A nanobody had to hold a patch of helices whose surface was largely greasy but carried a few polar side chains. The chemical problem was to cover the greasy part with side chains of matching character while still giving the polar groups hydrogen-bonding partners, because a polar group buried without one is costly. The target was an Antitoxin Xre/MbcA/ParS-like toxin-binding domain-containing protein from Terriglobia, and the sequence used may be only one domain of it. Every structure here, and every gain, loss or absence of change, was calculated by computer and not measured at the bench.

Target sequence: MATTPSNREFETIPPGRFITLSVRAGEVFANHQKALGWLQTPNPSLSGRTPLEATATEEGFQEADEVLTRIEFGVLG
Starting nanobody: QVQLVESGGGLVQPGRSLRLSCAASGYTLGILLMAWYRQAPGKQRELVASIFIGGSTDYADSVKGRFTISRDNGKNTVYLQMNSLKPEDTAVYYCNVNETDYWGQGTQVTVSS

This is the structural model for those sequences.
Amino acid sequence: MATTPSNREFETIPPGRFITLSVRAGEVFANHQKALGWLQTPNPSLSGRTPLEATATEEGFQEADEVLTRIEFGVLG
Amino acid sequence: QVQLVESGGGLVQPGRSLRLSCAASGYTLGILLMAWYRQAPGKQRELVASIFIGGSTDYADSVKGRFTISRDNGKNTVYLQMNSLKPEDTAVYYCNVNETDYWGQGTQVTVSS
């Protein structure tokens, strides 16, 4: 059958930021439990949002990613 | 509504292999960490292996080189390939998602001659 596949809403789904941040947290902490904990814990540097909640917007994602960078280089985030 | 269904256990001789599977359903949040734990009679449940959402894996020292954890993101399923089984691996194996307190029934693995 030569029909177009069912419509999927991939263009409107923001999973890229969610997945990207999560993968990077795993790399930075080098410990799955610490990465999981960080991703799910409200963070003052993110106005009280969890890092996962921050990924809902591009700006929030960039803020969360910067926090990870500070952690990676030994700066409190 | 959250369900974890483990399968693949059995009775095998030392040196043989088993492959465990765990299907997760009912999760509304992201599945970041999937893990296998085991509990032998009279002992505390212990982490065997874990796999993070990017494919990064971690293993208990006692199973490194013999066990391999993997996941199928499309099916929310985690696997444990257990090679070179030893009597010390005898336990009920449980899967877990995101380190929650939710546990399934587990699957029995018995390694004995």

On the target, the nonpolar residues of the site were F18, I19, V23, A35, L36, L39 and L52, with G26 among them; the polar ones were S22, H32, Q33 and Q40. The starting nanobody met them with three loops. From CDR1, L32 lay against F18, L36 and L39, and L33 against H32 and L36. From CDR2, F52 covered G26, H32, A35 and L39, I53 touched F18, and S50 and S56 hydrogen-bonded to H32, S56 partly through its own backbone. From CDR3, N98 rested on L36, while E99 hydrogen-bonded to Q33 and also touched L36. This design was the first running best.

Trial 1 made the CDR2 substitution G54R. It was much less likely to bind, by the model, and the starting design remained the running best. The binder's G54 had made only slight contact with the target's V23, and with arginine the model gave no trustworthy placement of the nanobody. A long, charged side chain probably suited neither the limited space nor nonpolar V23.

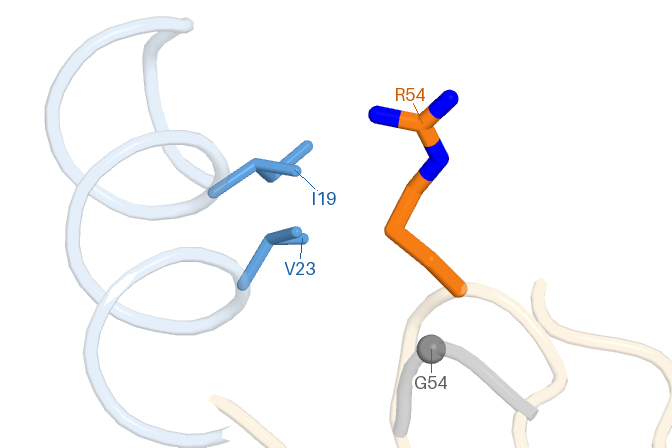
G54R, with the old side chain in gray, the new one in orange and target residues I19 and V23 in blue. In every panel, a dashed line is a polar contact in that particular model; only those that persist from model to model count as bonds in the text.

Trial 2 tested F52I, also in CDR2. The substitution was predicted to be strongly deleterious and was not kept. The binder's F52 had spread over the target's G26, H32, A35 and L39; no reliable arrangement was found for the isoleucine version. Isoleucine is greasy but smaller and not aromatic, so it likely could not replace the broad, flat ring.

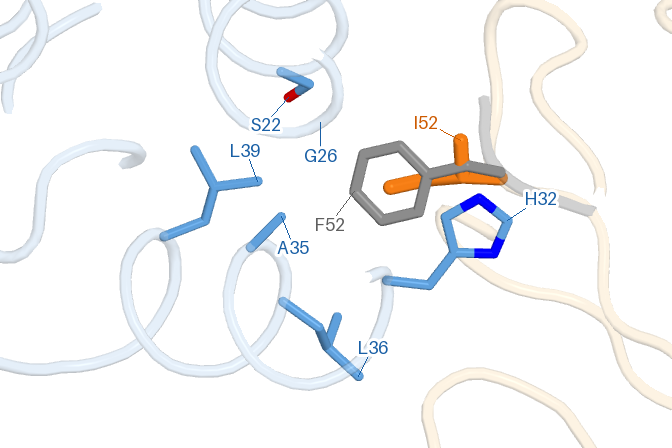
F52I, laid onto the earlier design's pose, with target residues S22, G26, H32, A35, L36 and L39.

Trial 3 combined I53T in CDR2 with N98L in CDR3. The pair made a far poorer predicted binder, so the running best stood. Before the change, the binder's I53 had touched the target's F18 and its N98 had touched L36; afterward the binding mode could not be pinned down. Threonine offers less greasy surface to F18, which may have contributed, but the two effects could not be separated here.

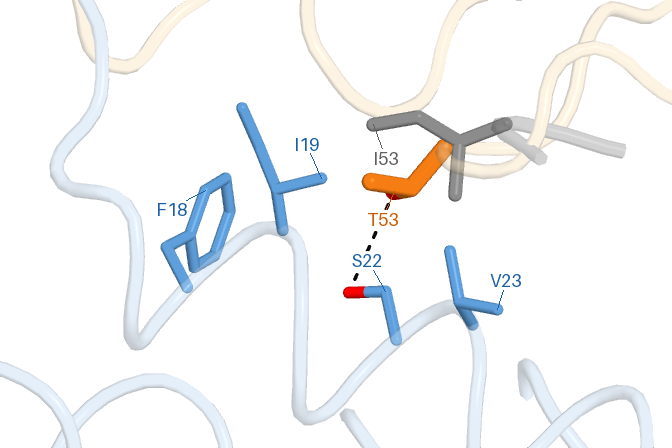
I53T, with target residues F18, I19, S22 and V23.

Trial 4 joined D58I in CDR2 to N98T in CDR3. By the model, this version was much less likely to bind, and it was set aside. The binder's D58 had only grazed the target's H32, whereas N98 had lain against L36. No dependable pose emerged to show what replaced those contacts. Isoleucine removed a negative charge near H32, a possible cost, though the blame could not be divided between the substitutions.

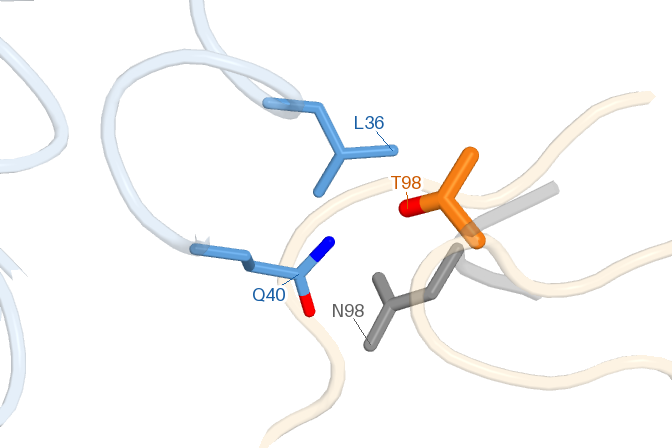
N98T, laid onto the earlier design's pose, with target residues L36 and Q40.

Trial 5 returned to position 54 with G54L. It was predicted to be severely deleterious, leaving the running best unchanged. Leucine matches the target's V23 in character, yet the model could not place this variant with any certainty. Since a greasy side chain and a charged one both did badly here, the likelier problem was size, or the loss of glycine's flexibility.

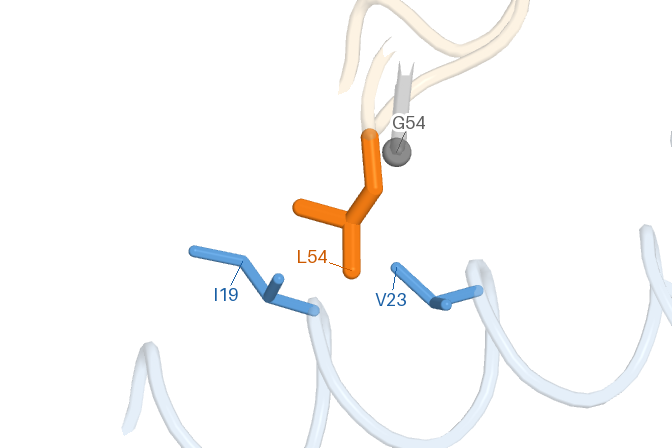
G54L, laid onto the earlier design's pose, with target residues I19 and V23.

Trial 6 made S50E and F52W together in CDR2. The double substitution was a better predicted binder and became the running best. The binder's E50 kept the hydrogen bond to the target's H32, added one to Q33 and lay against H32. W52 retained the contacts of F52, gained L36 and hydrogen-bonded to the backbone of S22. In exchange, L33 gave up its contact with L36. Tryptophan's larger aromatic surface and polar ring nitrogen plausibly helped, but the trial did not show how much each substitution contributed.

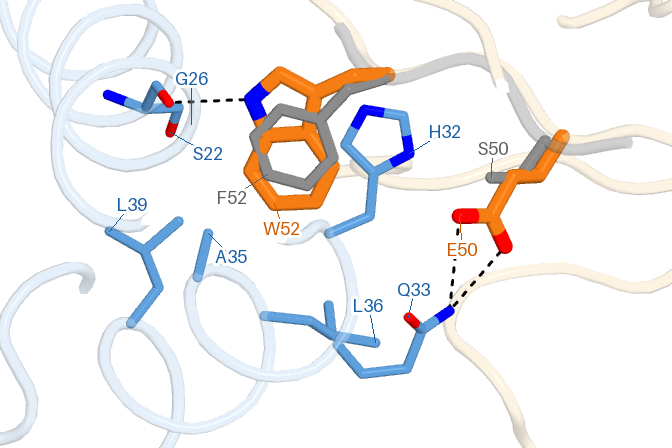
F52W and S50E, with target residues S22, G26, H32, Q33, A35, L36 and L39.

Trial 7 replaced the new tryptophan in W52I. The result was a far poorer predicted binder, and the running best kept W52. That tryptophan had covered the target's G26, H32, A35, L36 and L39 while hydrogen-bonding to the backbone of S22; with isoleucine, the model reached no convincing pose. Isoleucine has neither an aromatic ring nor a hydrogen-bonding group in its side chain, so both kinds of contact were probably compromised.

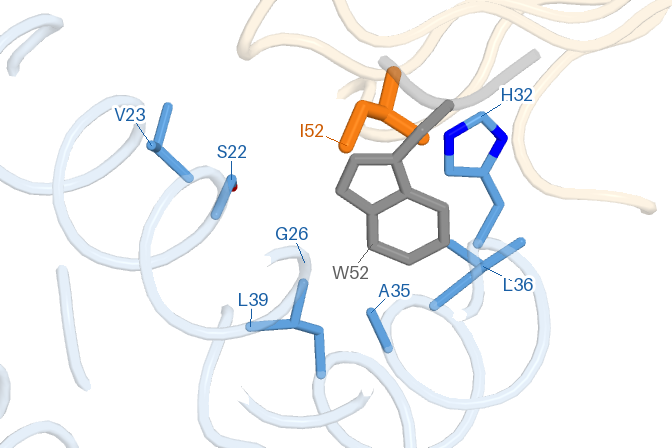
W52I, with target residues S22, V23, G26, H32, A35, L36 and L39.

Trial 8 paired E50K with I53T in CDR2. Together they were predicted to be highly deleterious and were not carried forward. In the running best, the binder's E50 had hydrogen-bonded to the target's H32 and Q33, and I53 had touched F18, I19 and S22. The variant had no well-defined pose to compare. Lysine reversed the charge and threonine reduced the greasy surface; either change could have hurt, and the trial did not separate them.

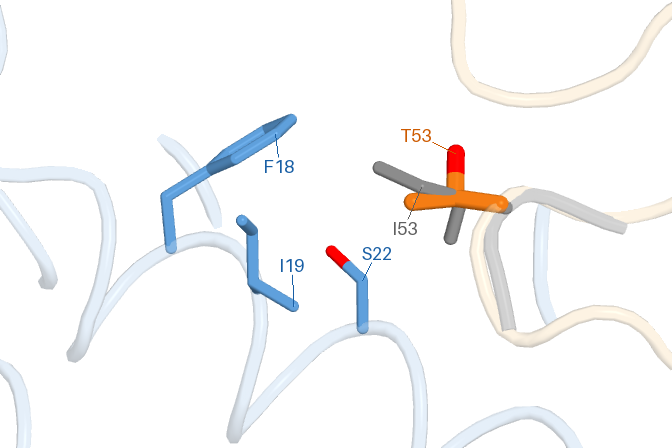
I53T, laid onto the earlier design's pose, with target residues F18, I19 and S22.

Trial 9 introduced L32E in CDR1. This was much less likely to bind, by the model, and L32 stayed. The binder's leucine had rested on three nonpolar target residues, F18, L36 and L39. Once it was glutamate, the predicted complex was no longer well defined. A negative charge placed against such a greasy surface would lose favorable contact with water and gain little in return, which probably explains the drop.

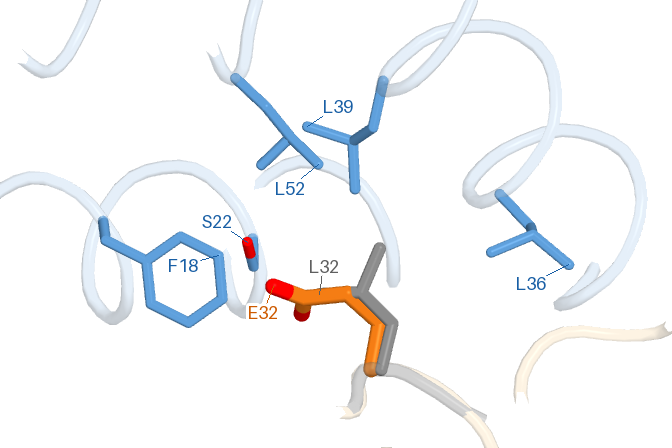
L32E, laid onto the earlier design's pose, with target residues F18, S22, L36, L39 and L52.

Trial 10 made the CDR3 substitution E99T. It was predicted to be beneficial and was carried forward as the running best. The binder's T99 preserved the hydrogen bond and the close contact with the target's Q33 but gave up the contact with L36; E50 also lost its hydrogen bond to Q33. The contact list alone, being shorter, did not explain the gain. One inference is that neutral threonine satisfied Q33 without the cost of burying a charge.

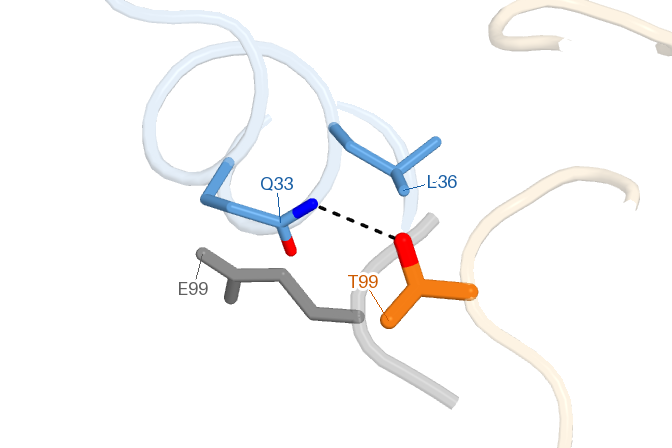
E99T, with target residues Q33 and L36.

Trial 11 placed a lysine in CDR2 with G54K. The substitution gave a far poorer predicted binder, so G54 was retained. The glycine had made only a light contact with the target's V23, and no credible pose was obtained with lysine in its place. As with arginine and leucine, a much bulkier side chain probably did not fit the tight setting that glycine tolerated.

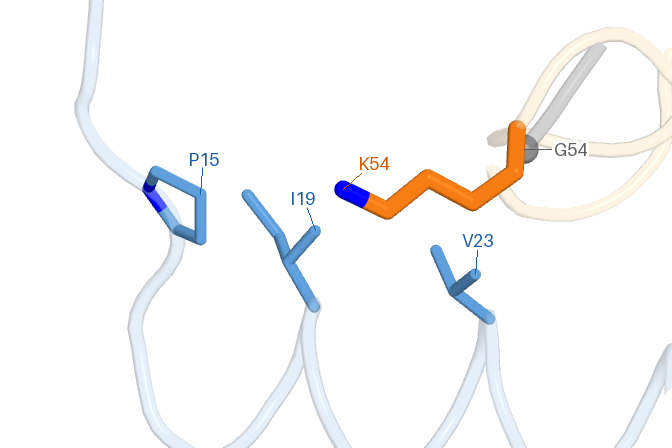
G54K, laid onto the earlier design's pose, with target residues P15, I19 and V23.

Trial 12 tested N98L in CDR3, this time alone. By itself it was predicted to be strongly deleterious, and the running best kept asparagine. The binder's N98 had lain against the target's L36, a contact that leucine might have been expected to strengthen, yet the model could not settle the complex. Greasiness alone evidently did not meet the needs of this position; asparagine's polarity may have mattered, though its listed contacts did not show how.

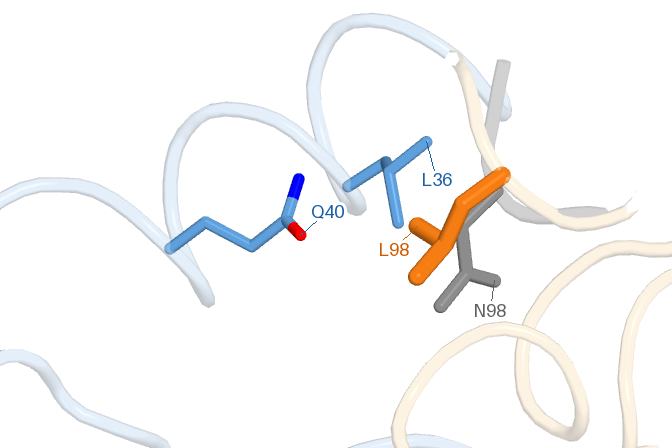
N98L, laid onto the earlier design's pose, with target residues L36 and Q40.

Trial 13 changed CDR1 with L29G. The glycine version was a better predicted binder and became the running best. The binder's L29 had approached the target's F18 only marginally, and G29 made no lasting contact at all. The interface therefore offered no direct reason for the improvement. An effect within the loop itself is possible, since glycine is small and flexible, but that remained a guess.

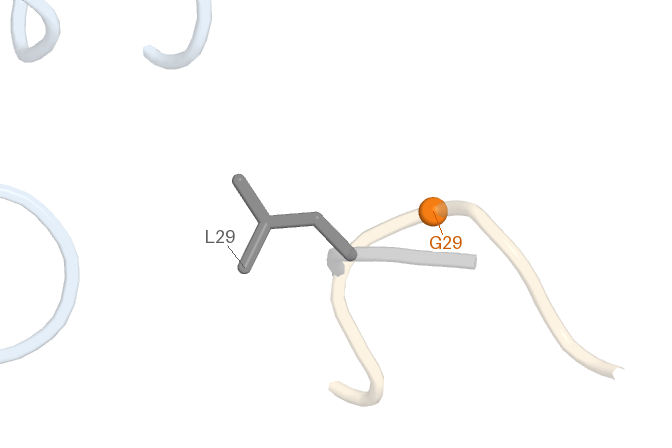
L29G, with the old binder laid onto the new pose and no target residue close enough to be drawn.

Trial 14 made G54T in CDR2. It was much less likely to bind, by the model, and was dropped. Here a pose was available: the binder's T54 made fuller contact with the target's V23, L32 reached S22, L33 reached L36, and E50 hydrogen-bonded to Q33. Against those gains, E50 no longer lay against H32, and W52 lost both its hydrogen bond to the backbone of S22 and its contact with that residue. Even a modest side chain at 54 seemingly disturbed its neighbors.

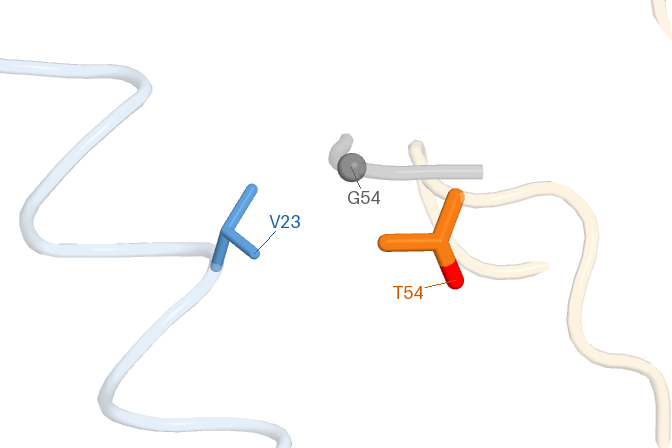
G54T, with target residue V23.

Trial 15 made W52F, exchanging one aromatic residue for another. The phenylalanine version was a poorer predicted binder, so tryptophan stayed in the running best. The binder's F52 still covered the target's G26, H32 and A35, but contacts with S22, L36 and L39 disappeared, as did the hydrogen bond to the S22 backbone. L33 regained L36. Phenylalanine's smaller ring, which cannot hydrogen-bond as tryptophan's can, probably accounts for the decline.

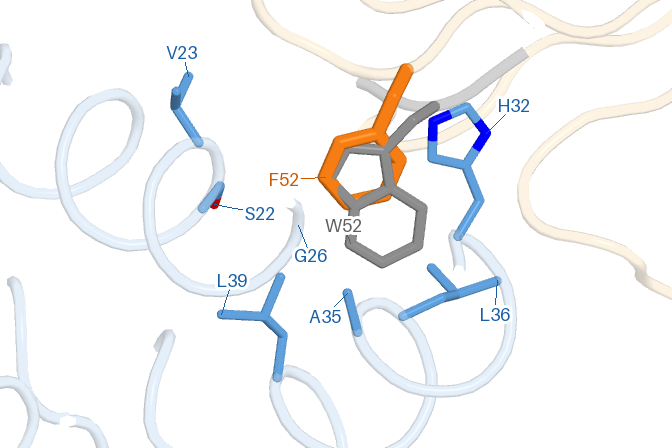
W52F, with target residues S22, V23, G26, H32, A35, L36 and L39.

Trial 16 tried L33M in CDR1. It was predicted to be deleterious, and L33 was kept. Leucine and methionine both rested on the target's H32, so the listed contacts did not explain the loss. Both side chains are nonpolar; methionine's greater flexibility may have carried a cost.

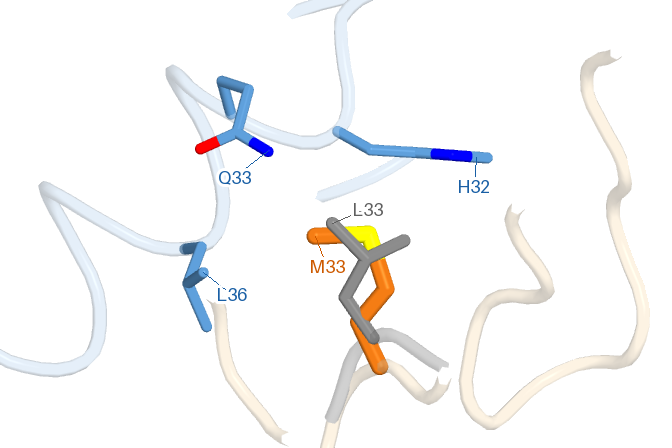
L33M, with target residues H32, Q33 and L36.

Trial 17 swapped one polar residue for another with T57N in CDR2. The substitution was predicted to be neutral, and the running best was left as it was. Threonine and asparagine alike touched the target's H32 only lightly. The binder's W52 lost its contact with S22, without a noticeable predicted penalty. The similar polarity of the two side chains fits the lack of change.

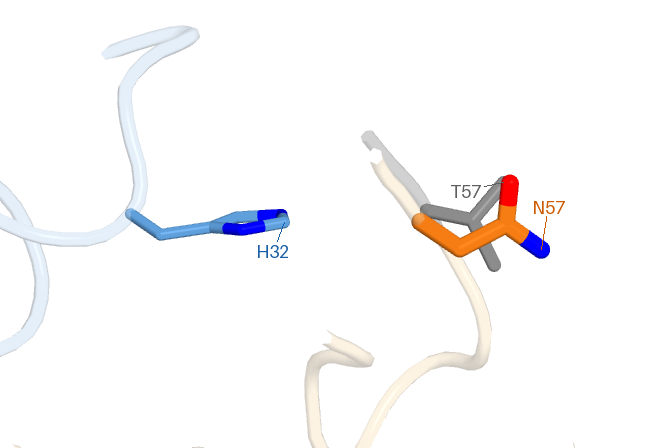
T57N, with target residue H32.

Trial 18 combined E50S and G54S in CDR2. The pair produced a far poorer predicted binder and was rejected. The binder's E50 had hydrogen-bonded to the target's H32 and lain against it; S50 held no persistent contact, nor did S54. I53 lost F18, while L33 gained L36. Serine's shorter, uncharged side chain may have been unable to replace glutamate, but G54S changed at the same time, so neither could be blamed alone.

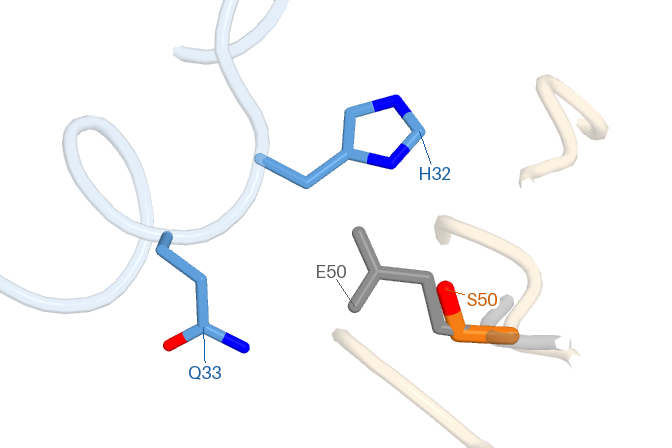
E50S, with target residues H32 and Q33.

Trial 19 made W52I in the running best, which by then also carried T99 and G29. It was predicted to be severely deleterious, so W52 remained. The binder's tryptophan had covered the target's S22, G26, H32, A35, L36 and L39 and hydrogen-bonded to the S22 backbone. The isoleucine version yielded no pose worth interpreting. Loss of the aromatic surface and of the polar ring nitrogen is again the simplest inference.

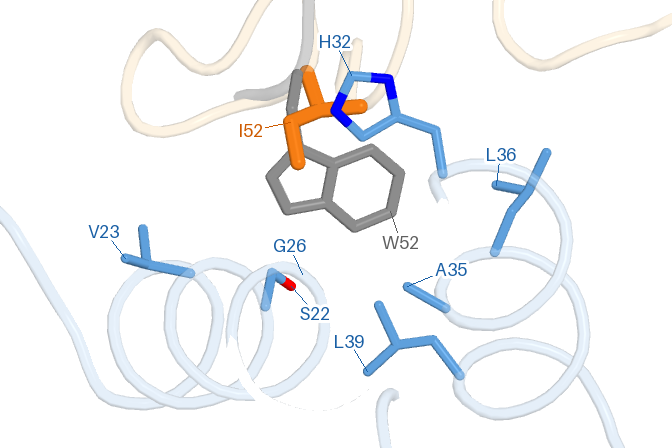
W52I, laid onto the earlier design's pose, with target residues S22, V23, G26, H32, A35, L36 and L39.

The overall best was therefore the design from trial 13, carrying S50E, F52W, E99T and L29G. It was a far better predicted binder than the starting nanobody, and its modelled interface was well defined.

Final nanobody: QVQLVESGGGLVQPGRSLRLSCAASGYTGGILLMAWYRQAPGKQRELVAEIWIGGSTDYADSVKGRFTISRDNGKNTVYLQMNSLKPEDTAVYYCNVNTTDYWGQGTQVTVSS

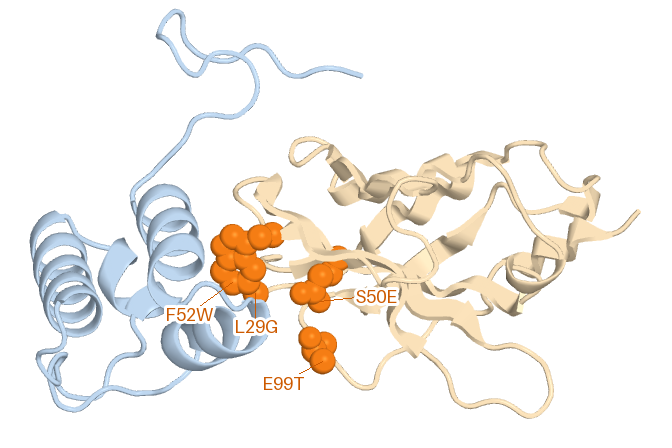
The whole final complex, with the target in pale blue, the binder in pale orange and the side chains that differ from the start as orange spheres.

Taken together, the predictions favored a binder with a broad aromatic residue at position 52. Tryptophan was preferred to phenylalanine, and isoleucine did badly in every test; the useful features appeared to be a wide surface over the target's G26, H32, A35, L36 and L39 and a hydrogen bond to the backbone of S22. Leucine at 32 suited the greasy F18, L36 and L39, where glutamate was strongly disfavored. Leucine at 33 was preferred to methionine, for reasons the contacts left open.

Around the polar residues, the predictions favored side chains that could hydrogen-bond. S56 served H32 throughout the designs carried forward, and threonine at 99 served Q33 better than glutamate did. Glutamate at 50 also engaged H32, but its own value was never isolated, because every change there came with another. Asparagine at 98 was favored over leucine; threonine there was tested only alongside D58I, so its effect, like that of D58I, stayed uncertain. Isoleucine at 53 offered a greasy contact to F18 and S22, although threonine was tried there only in combinations.

Position 54 was best left as glycine: arginine, lysine, leucine and threonine were each strongly disfavored, which points to size or lost flexibility more than to any one chemistry. Serine there was tested only together with E50S. Position 57 accepted either threonine or asparagine, and glycine was favored over leucine at 29 despite its lack of lasting target contact. The predictions thus advise keeping charge off the greasy surface, bulk away from position 54, and a large aromatic ring at the center of the contact network.